# Fitting a nanobody to the strands and helices of a thiol-disulfide oxidoreductase

A protein surface that mixes greasy side chains, charged groups and exposed backbone poses an awkward chemical problem. A binder gains by covering the nonpolar parts, but each polar group it strips of water needs a new partner. Here the surface belonged to a thiol-disulfide oxidoreductase from Alphaproteobacteria, and the binder was a nanobody.

The target sequence: MTHEIQVLYNARCPVCRAEIAHYAGYVDAHGLPVIFQDLNAGGLEHWGISADQAARRLHVRQNDRVLSGVDAFAALWAALPRYRWAARIVALPGLRQVASLIYERVLAPRLYARHLAREAKRAAS

The starting nanobody: QLQLVESGGGLVQAGGSMRLSCAASRNFFNYYIGWHRQAPGKQRELVAKIFNEGTDYADSVKGRFTISRDNTKNTVYLQMNSLKVEDTAVYYCAADNEIHDTEYWGQGTQVTVSS

The predicted pose of the binder on its target:
């Protein structure tokens, strides 16, 4: 428990769900202490963020710290032996900043906009 | 495959306590683990479930039952206090991986509460 990592993701986002399902299958097959928590299933009290904040980007909780964005991906990849090389690459000076810029300015906002569109459709149902 | 084995059931007097155990054949980090019960002639109902740091209970058992887990032993426990005759049922342990829609069940353990 003390070295387990928790990943907060949006199960209502098809892209996010597909990516997480890939990691979850690997985690389950190898018995790794990585837990994937759906932000839509409640239980956000231990994260200290709102559901809206959780939908804006990936969050990871490890050692009582909450990481987000590229840092959250780096922490997840570092916990998966198959993907540790990706964690090392993204930690390189320059590459971290570029990846963070792309994620924060392009990827995360597009996924969040799709999230908002889906939630508006659910509310109209 | 995940195999679940329940234990700890038996006969207890009303007002008493009992602890059920559910031993898993492997770790269950990404499984919702729950206790269900089925009384004679009734539908199976969820009693308590646990995932990560979160727990949930049926209204009929809140404050009396506590679900917990020990990941080092791959075991989930159900502590049942202040037992009532209406708690008499077969209690089943179930594991559900929501991401892959897989579900496993134990064989059940009988709990009988006498007045």
């Amino acid at each position: 428990m003390t070295h387990e990592i928790q990943v907060l993701y949006n199960a209502r986002c098809p892209v996010c769900r597909a990516e997480i399902a890939h990691y979850a299958g690997y985690v389950d097959a190898h018995g790794l202490p990585v837990i994937f928590q759906d932000l839509n299933a409640g239980g956000l009290e231990h994260w200290g963020i709102s559901a809206d904040q959780a939908a804006r980007r990936l969050h990871v909780r490890q050692n009582d710290r909450v990481l987000s964005g590229v840092d959250a991906f780096a922490a997840l990849w570092a916990a998966l032996p198959r993907y540790r090389w990706a964690a090392r690459i993204v930690a390189l000076p320059g590459l971290r900043q570029v990846a963070s810029l792309i994620y924060e300015r392009v990827l995360a906002p597009r996924l969040y906009a799709r999230h908002l569109a889906r939630e508006a459709k659910r509310a109209a149902s | 495959q995940l195999q679940l084995v329940e234990s700890g059931g038996g006969l207890v007097q009303a007002g008493g306590s009992m602890r059920l155990s559910c031993a898993a054949s492997r770790n269950f980090f990404n499984y919702y683990i729950g206790w269900h019960r089925q009384a004679p002639g009734k539908q199976r109902e969820l009693v308590a479930k646990i995932f990560n740091e979160g727990t949930d209970y049926a209204d009929s058992v809140k404050g009396r039952f506590t679900i917990s887990r020990d990941n080092t032993k791959n075991t989930v426990y159900l502590q049942m206090n202040s037992l009532k005759v209406e708690d008499t049922a077969v209690y089943y342990c179930a594991a559900d991986n929501e991401i892959h829609d897989t579900e496993y069940w134990g064989q059940g353990t009988q709990v009988t509460v006498s007045s």

All structures and binding effects described here, however reasonable they look, were computed rather than measured. Each variant was compared with the parent sequence, meaning the best design up to that point. Residues are numbered sequentially along each chain, without an antibody numbering scheme, and every replacement was in the nanobody, whose binding loops are CDR1, CDR2 and CDR3.

## The tyrosines of CDR1

Tyr32→Arg was predicted to destabilize the complex. The tyrosine had only grazed the target's Ala41, yet with arginine the nanobody could not be placed reliably. So light a contact does not explain the loss, though the ring may have helped support its own loop.

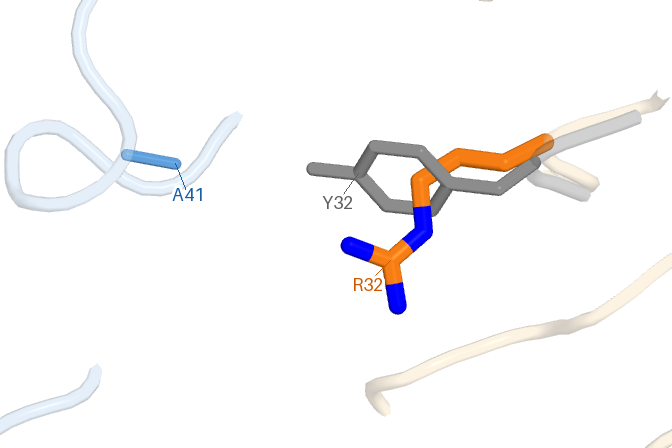
Tyr32→Arg beside the target's Ala41, with the old side chain in gray, the new one in orange and target residues in blue. Each close-up shows one of several predicted models, with close polar atoms joined by dashes; a bond that most other predictions lack is treated as absent in the text.

Next door, Tyr31→Arg was expected to hurt binding badly. Tyr31 had rested against the target's Asp28 and hydrogen-bonded to it. Arginine might seem a natural partner for an aspartate, but no dependable model of the complex emerged. Opposite charges need suitable geometry to pair, which this position may not have offered.

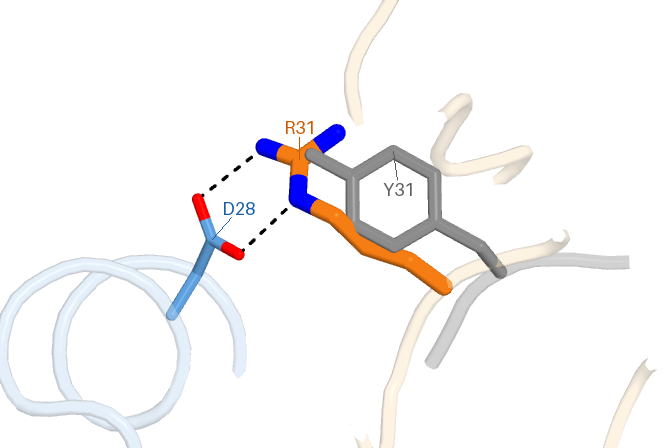
Tyr31→Arg with the target's Asp28.

## CDR2 and the target's strands

Thr55→Ile left predicted binding essentially unchanged. Neither side chain kept up a contact with the target, so the extra hydrophobic surface apparently had nothing to cover. Threonine stayed.

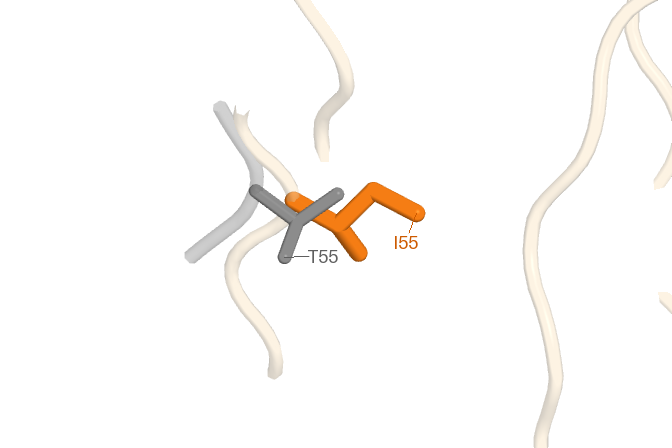
Thr55→Ile, with no target residue near enough to draw.

For Asn52→Pro, the prediction was a severe destabilization. The asparagine had hydrogen-bonded to the target's Gln6 and Gln37 while lying against Ile35, and the variant had no convincing bound arrangement. Proline lacks the side-chain amide and also restricts the backbone, so it may have both removed bonds and bent the loop.

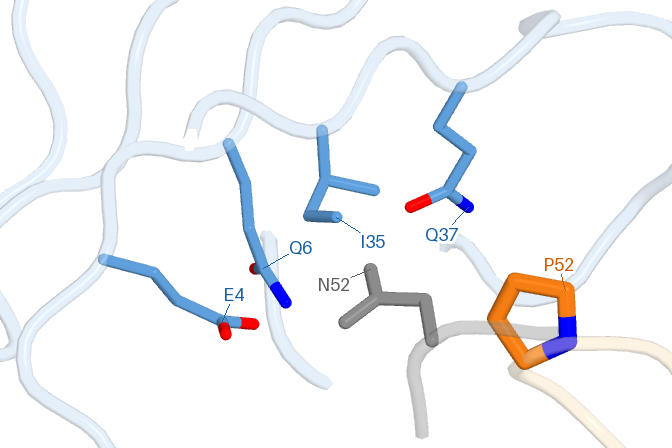
Asn52→Pro among the target's Glu4, Gln6, Ile35 and Gln37.

Asn52→Ser was also expected to hurt, though less than proline. Again the nanobody's placement was uncertain. Serine can form hydrogen bonds and is easier on the backbone, but it was probably too short to link the target's glutamines as asparagine had.

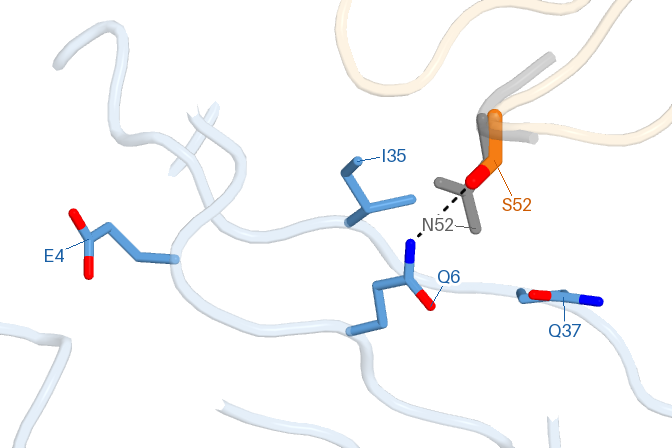
Asn52→Ser with the target's Glu4, Gln6, Ile35 and Gln37.

## CDR1 along the target's backbone

Asn30→Leu was predicted to destabilize the complex sharply. Asn30 had hydrogen-bonded to the backbone of the target's Val34 and Phe36 and touched Ile35. Leucine is similar in size but has no polar atoms in its side chain, so it would likely leave those backbone groups without a partner. No trustworthy binding geometry was found.

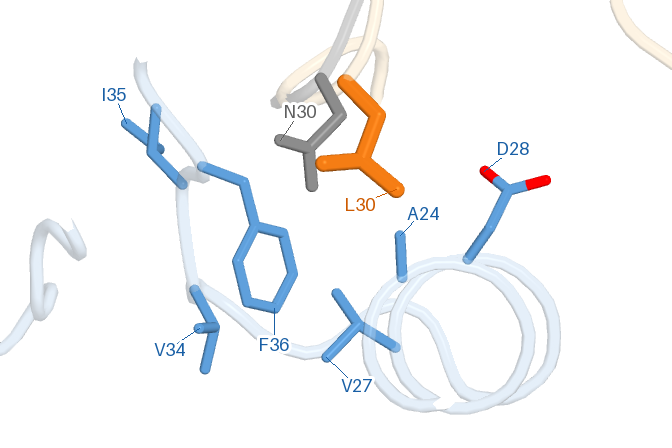
Asn30→Leu, laid onto the parent's pose, near the target's Asp28, Val34, Ile35 and Phe36.

Phe29→Tyr was predicted to stabilize the complex, and this variant became the parent sequence. Phenylalanine had covered the target's Leu32 and Pro33. Tyrosine kept that packing and extended it to Glu4 and Ile35. The gain plausibly came from this wider reach, with a hydroxyl that can tolerate the polar rim of a hydrophobic patch.

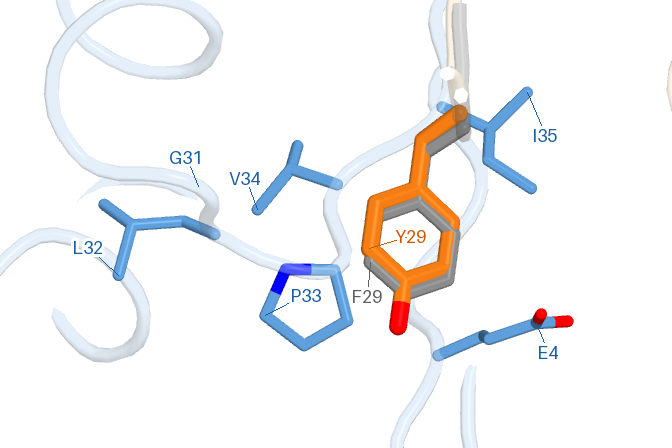
Phe29→Tyr against the target's Glu4, Leu32, Pro33 and Ile35.

## Charges around the interface

In CDR3, Glu98→Lys was expected to help, and it was carried forward alongside Tyr29. Neither residue made a lasting contact with the target. Elsewhere, the model even lost Tyr29's packing against the target's Glu4, along with hydrogen bonds from the nanobody's Asn27 to the target's Gly31 backbone and from its Asn71 to Glu4. The contacts therefore do not account for the gain, although a longer-range electrostatic effect is possible.

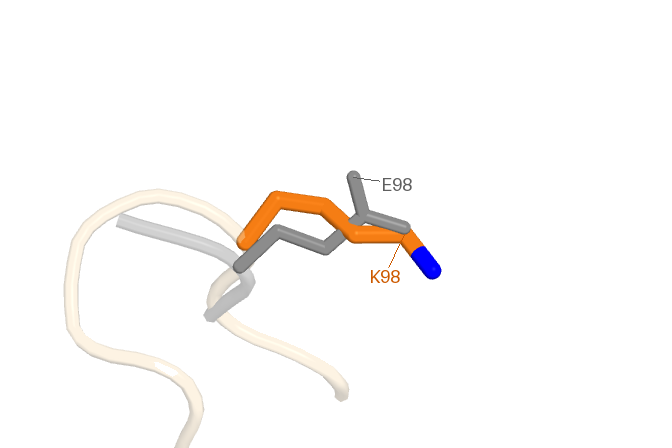
Glu98→Lys, with no target residue close enough to show.

Arg26→Asp, in CDR1, was expected to hurt. Arginine had formed a salt bridge with the target's Asp28, whereas the shorter, negative aspartate found no stable partner. The nanobody's Asn97 picked up a hydrogen bond to Asp28, but that apparently did not make up for the lost charge pair.

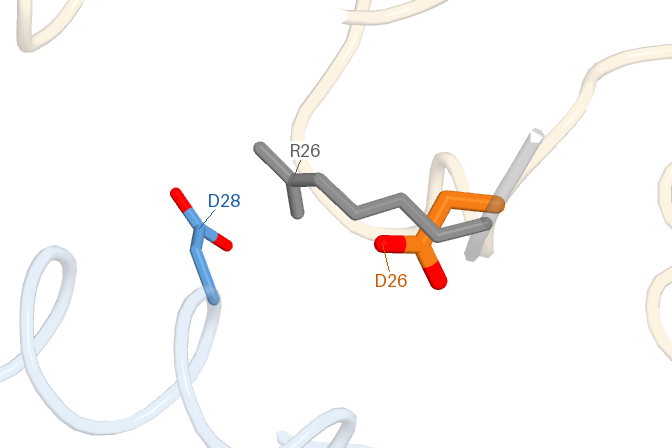
Arg26→Asp with the target's Asp28.

## Rings and polar groups across CDR1 and CDR2

Together, Tyr31→Ile, Phe51→Met and Glu53→Asp were predicted to destabilize the complex greatly. In the parent sequence, Tyr31 by now only brushed the target's Asp28, Phe51 lay on its Ile35, and Glu53 leaned on its His46 while forming a salt bridge with its Arg61. The variant could not be positioned with confidence. Removing the rings or shortening the acid could each have mattered, and their effects cannot be separated.

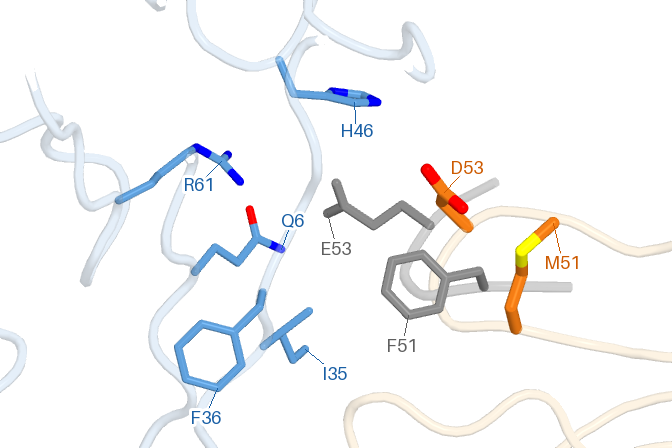
Glu53→Asp and Phe51→Met near the target's Ile35, Phe36, His46 and Arg61.

Tyr32→His was expected to hurt severely. Histidine is aromatic too, though smaller and more polar, but like arginine it left the binding mode unresolved. Tyrosine's faint touch on the target's Ala41 again explains little, and both results hint at a structural role within the nanobody.

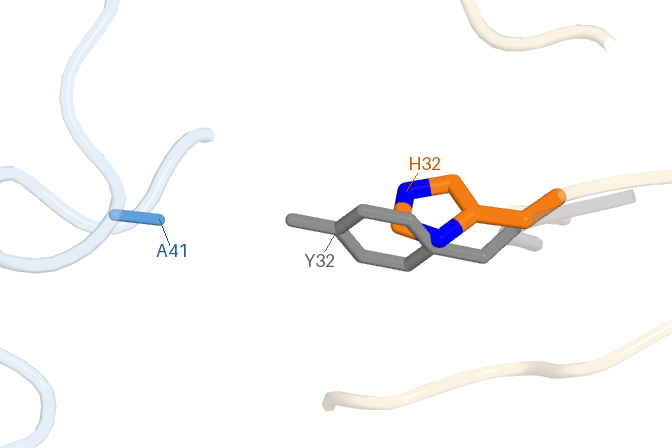
Tyr32→His beside the target's Ala41.

A large destabilization was predicted for Asn30→Trp. The asparagine had still been bonded to the backbone of the target's Val34 and Phe36, and tryptophan gave no credible complex. Bulk may have contributed, but the much smaller leucine had also fared badly, which points to the missing amide as the shared problem.

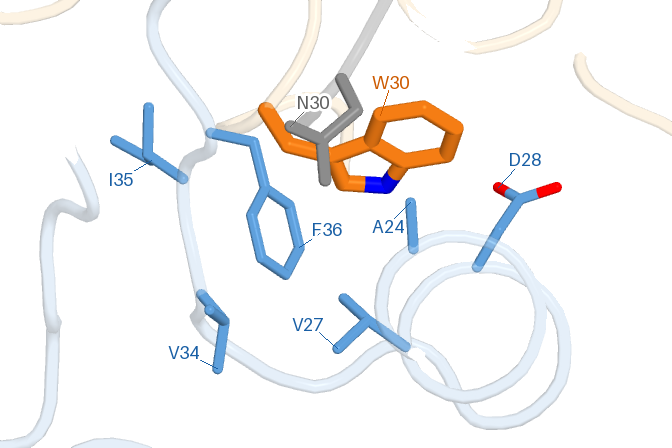
Asn30→Trp among the target's Ala24, Val27, Asp28, Val34, Ile35 and Phe36.

Glu53→Asn was predicted to destabilize the complex. Glutamate's salt bridge to the target's Arg61 and its packing against His46 both disappeared, and asparagine formed nothing lasting in their place. Being neutral and shorter, it probably lacked both the attraction and the reach.

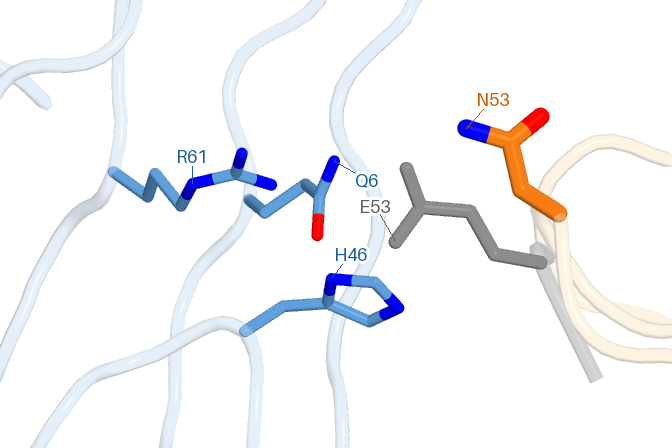
Glu53→Asn with the target's Gln6, His46 and Arg61.

## The helix face and the tip of CDR2

The combination of Tyr31→Phe, Gly54→Ile and His100→Phe was expected to help, and all three entered the parent sequence. Phe31 skimmed the target's Asp28 much as tyrosine had. Where Gly54 had made no consistent contact, isoleucine settled against the target's Gln37 and Gly43.

In CDR3, His100 had hydrogen-bonded to the backbone of the target's Ala21 and lain against Ala21 and Ala24. Phenylalanine gave up the bond but covered Gly25 as well. Such small residues leave a flat patch on a helix, which should suit a nonpolar ring. Added packing is a reasonable explanation, though no single replacement can take the credit.

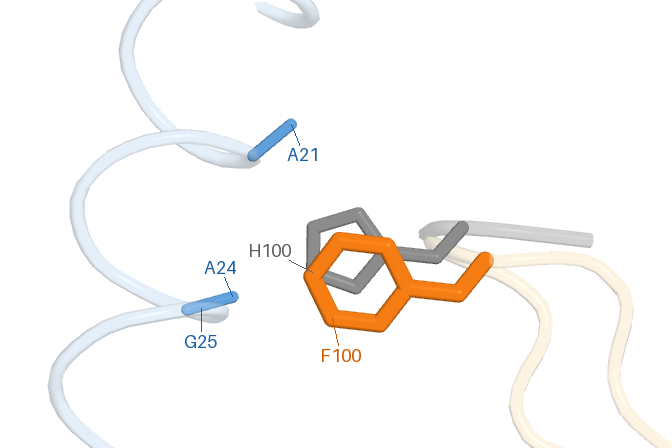
His100→Phe over the target's Ala21, Ala24 and Gly25.

A variant carrying Asn27→Asp, Glu53→Gly and Ile54→Thr was expected to hurt. Asn27 had lightly touched the target's Gly31, while aspartate put a negative charge near the target's Asp28. Gly53 lost the contacts with the target's His46 and Arg61, and Thr54 only just reached its Gly43. New hydrogen bonds, from the nanobody's Arg26 to the Asp28 backbone and from its Asn52 to the target's Gln37, seemingly did not compensate. Any of the replacements could have contributed.

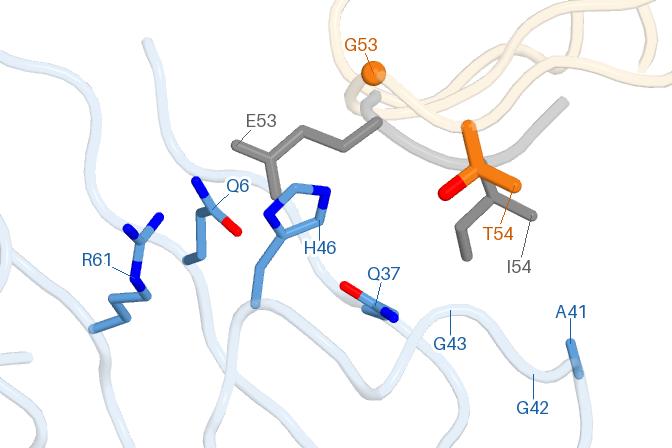
Ile54→Thr and Glu53→Gly near the target's Gln37, Gly43, His46 and Arg61.

On its own, Ile54→Tyr was predicted to destabilize the complex. Tyrosine retained the packing against the target's Gln37 and Gly43, reached His46, and hydrogen-bonded to Gln37 and the Gly43 backbone. These richer contacts do not explain the result. Perhaps fitting the larger ring, or pulling polar groups out of water, cost more than the new bonds returned.

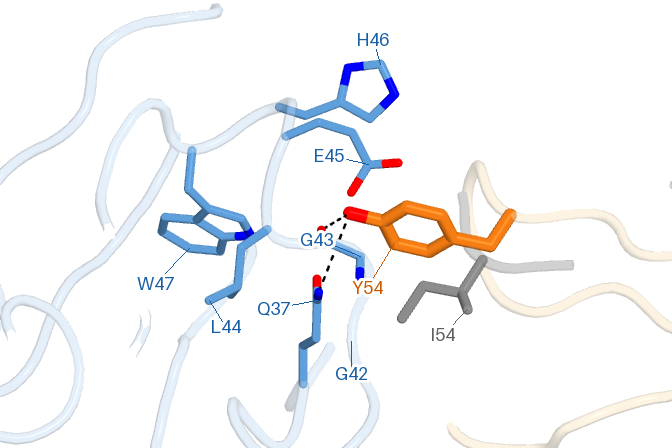
Ile54→Tyr with the target's Gln37 and the stretch from Gly42 to Trp47.

Arg26→His, Ile99→Met and Phe100→Asp were together expected to hurt a great deal. His26 did not keep the salt bridge to the target's Asp28. Met99 stayed on the target's Ala21 and Ala24 but traded Phe36 for Tyr9 and Ile20. Asp100 lost hold of the helix, as might be expected of a charge facing alanines and glycine. With those losses alongside it, methionine's own effect remained unknown.

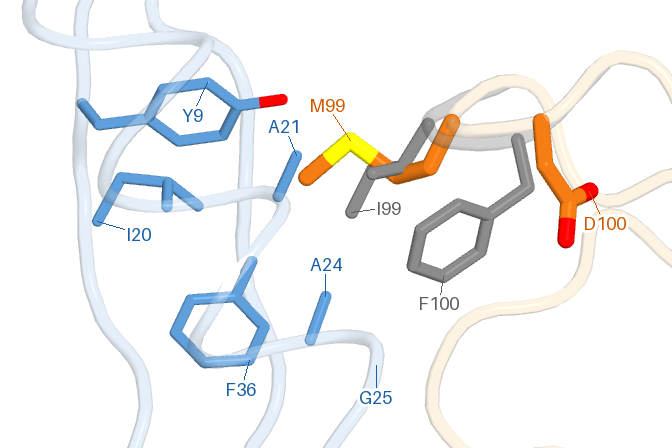
Ile99→Met and Phe100→Asp among the target's Tyr9, Ile20, Ala21, Ala24, Gly25 and Phe36.

## The target loop facing CDR1

Tyr29→Arg made no appreciable difference to predicted stability, so tyrosine was kept. The ring had covered the target's Leu32, Pro33 and Ile35. Arginine still lay along Pro33 and Ile35, while forming a hydrogen bond to the Leu32 backbone and a salt bridge with the target's Glu4. These polar interactions may have roughly balanced the loss of aromatic packing.

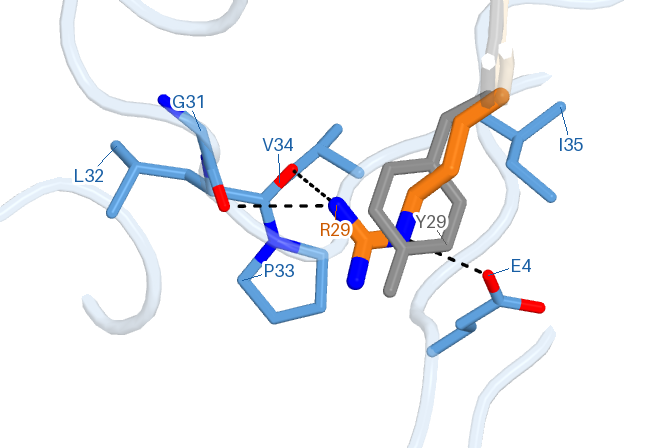
Tyr29→Arg with the target's Glu4, Leu32, Pro33 and Ile35.

Combining Asn27→Tyr, Asn30→Val and Glu53→Thr was predicted to destabilize the complex strongly. No reliable bound structure emerged. Asn27 had scarcely met the target's Gly31, but Asn30 had bonded to the target's strand backbone and Glu53 had paired with its Arg61. Earlier single replacements make positions 30 and 53 the likelier sources of trouble, without clearing Tyr27.

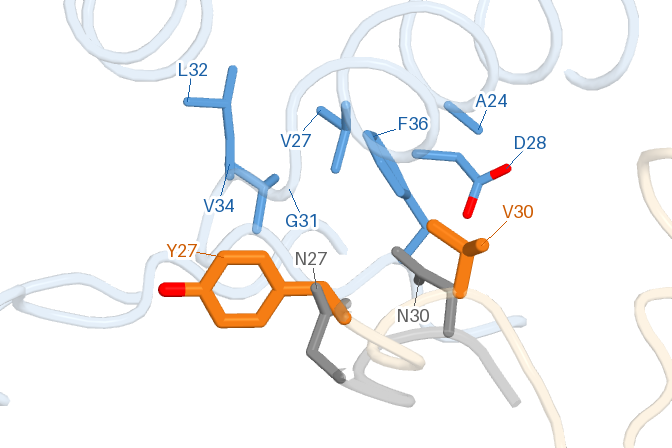
Asn30→Val and Asn27→Tyr near the target's Asp28, Gly31, Val34 and Phe36.

## The whole interface

The best design carried Phe29→Tyr, Tyr31→Phe, Gly54→Ile, Glu98→Lys and His100→Phe. It was predicted to form a far more stable complex than the starting nanobody, although confidence in its modelled interface was only moderate.

Its sequence: QLQLVESGGGLVQAGGSMRLSCAASRNFYNFYIGWHRQAPGKQRELVAKIFNEITDYADSVKGRFTISRDNTKNTVYLQMNSLKVEDTAVYYCAADNKIFDTEYWGQGTQVTVSS

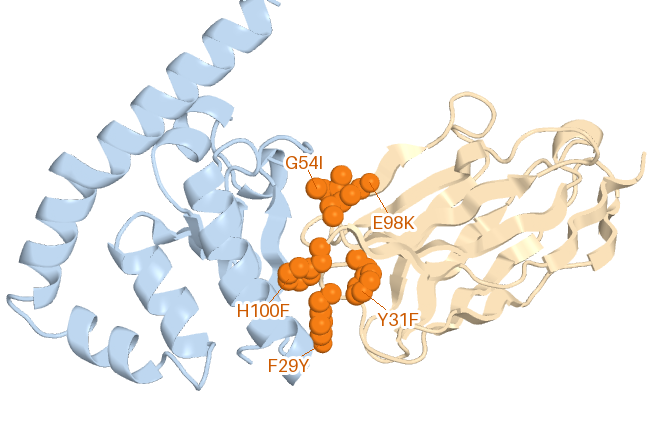
The final complex, with the target in pale blue, the nanobody in pale orange and side chains that differ from the start as orange spheres.

The predictions favored a binder with closely matched polar anchors. These were Asn30 for the backbone of the target's Val34 and Phe36, Asn52 for its Gln6, Arg26 for its Asp28, and Glu53 for its Arg61.

Around those anchors, they favored packing. Tyrosine at nanobody position 29 covered the target's Leu32, Pro33 and Ile35, with arginine an equal alternative. Phe51 lay on the target's strand from Ile35 to Gln37, and Ile99 spanned its helix and Phe36, though neither was varied alone. Ile54 against the target's Gln37 and Gly43, and Phe100 on its flat helix face, were favored as a group with Phe31. Lysine was preferred to glutamate at position 98 despite having no steady contact.

The predictions argued against hydrophobic substitutes for the nanobody's Asn30, proline or serine at 52, a short neutral residue at 53, tyrosine at 54, arginine at 31, and acids close to the target's Asp28. They also favored leaving Tyr32 in place, however little of the target it appeared to touch.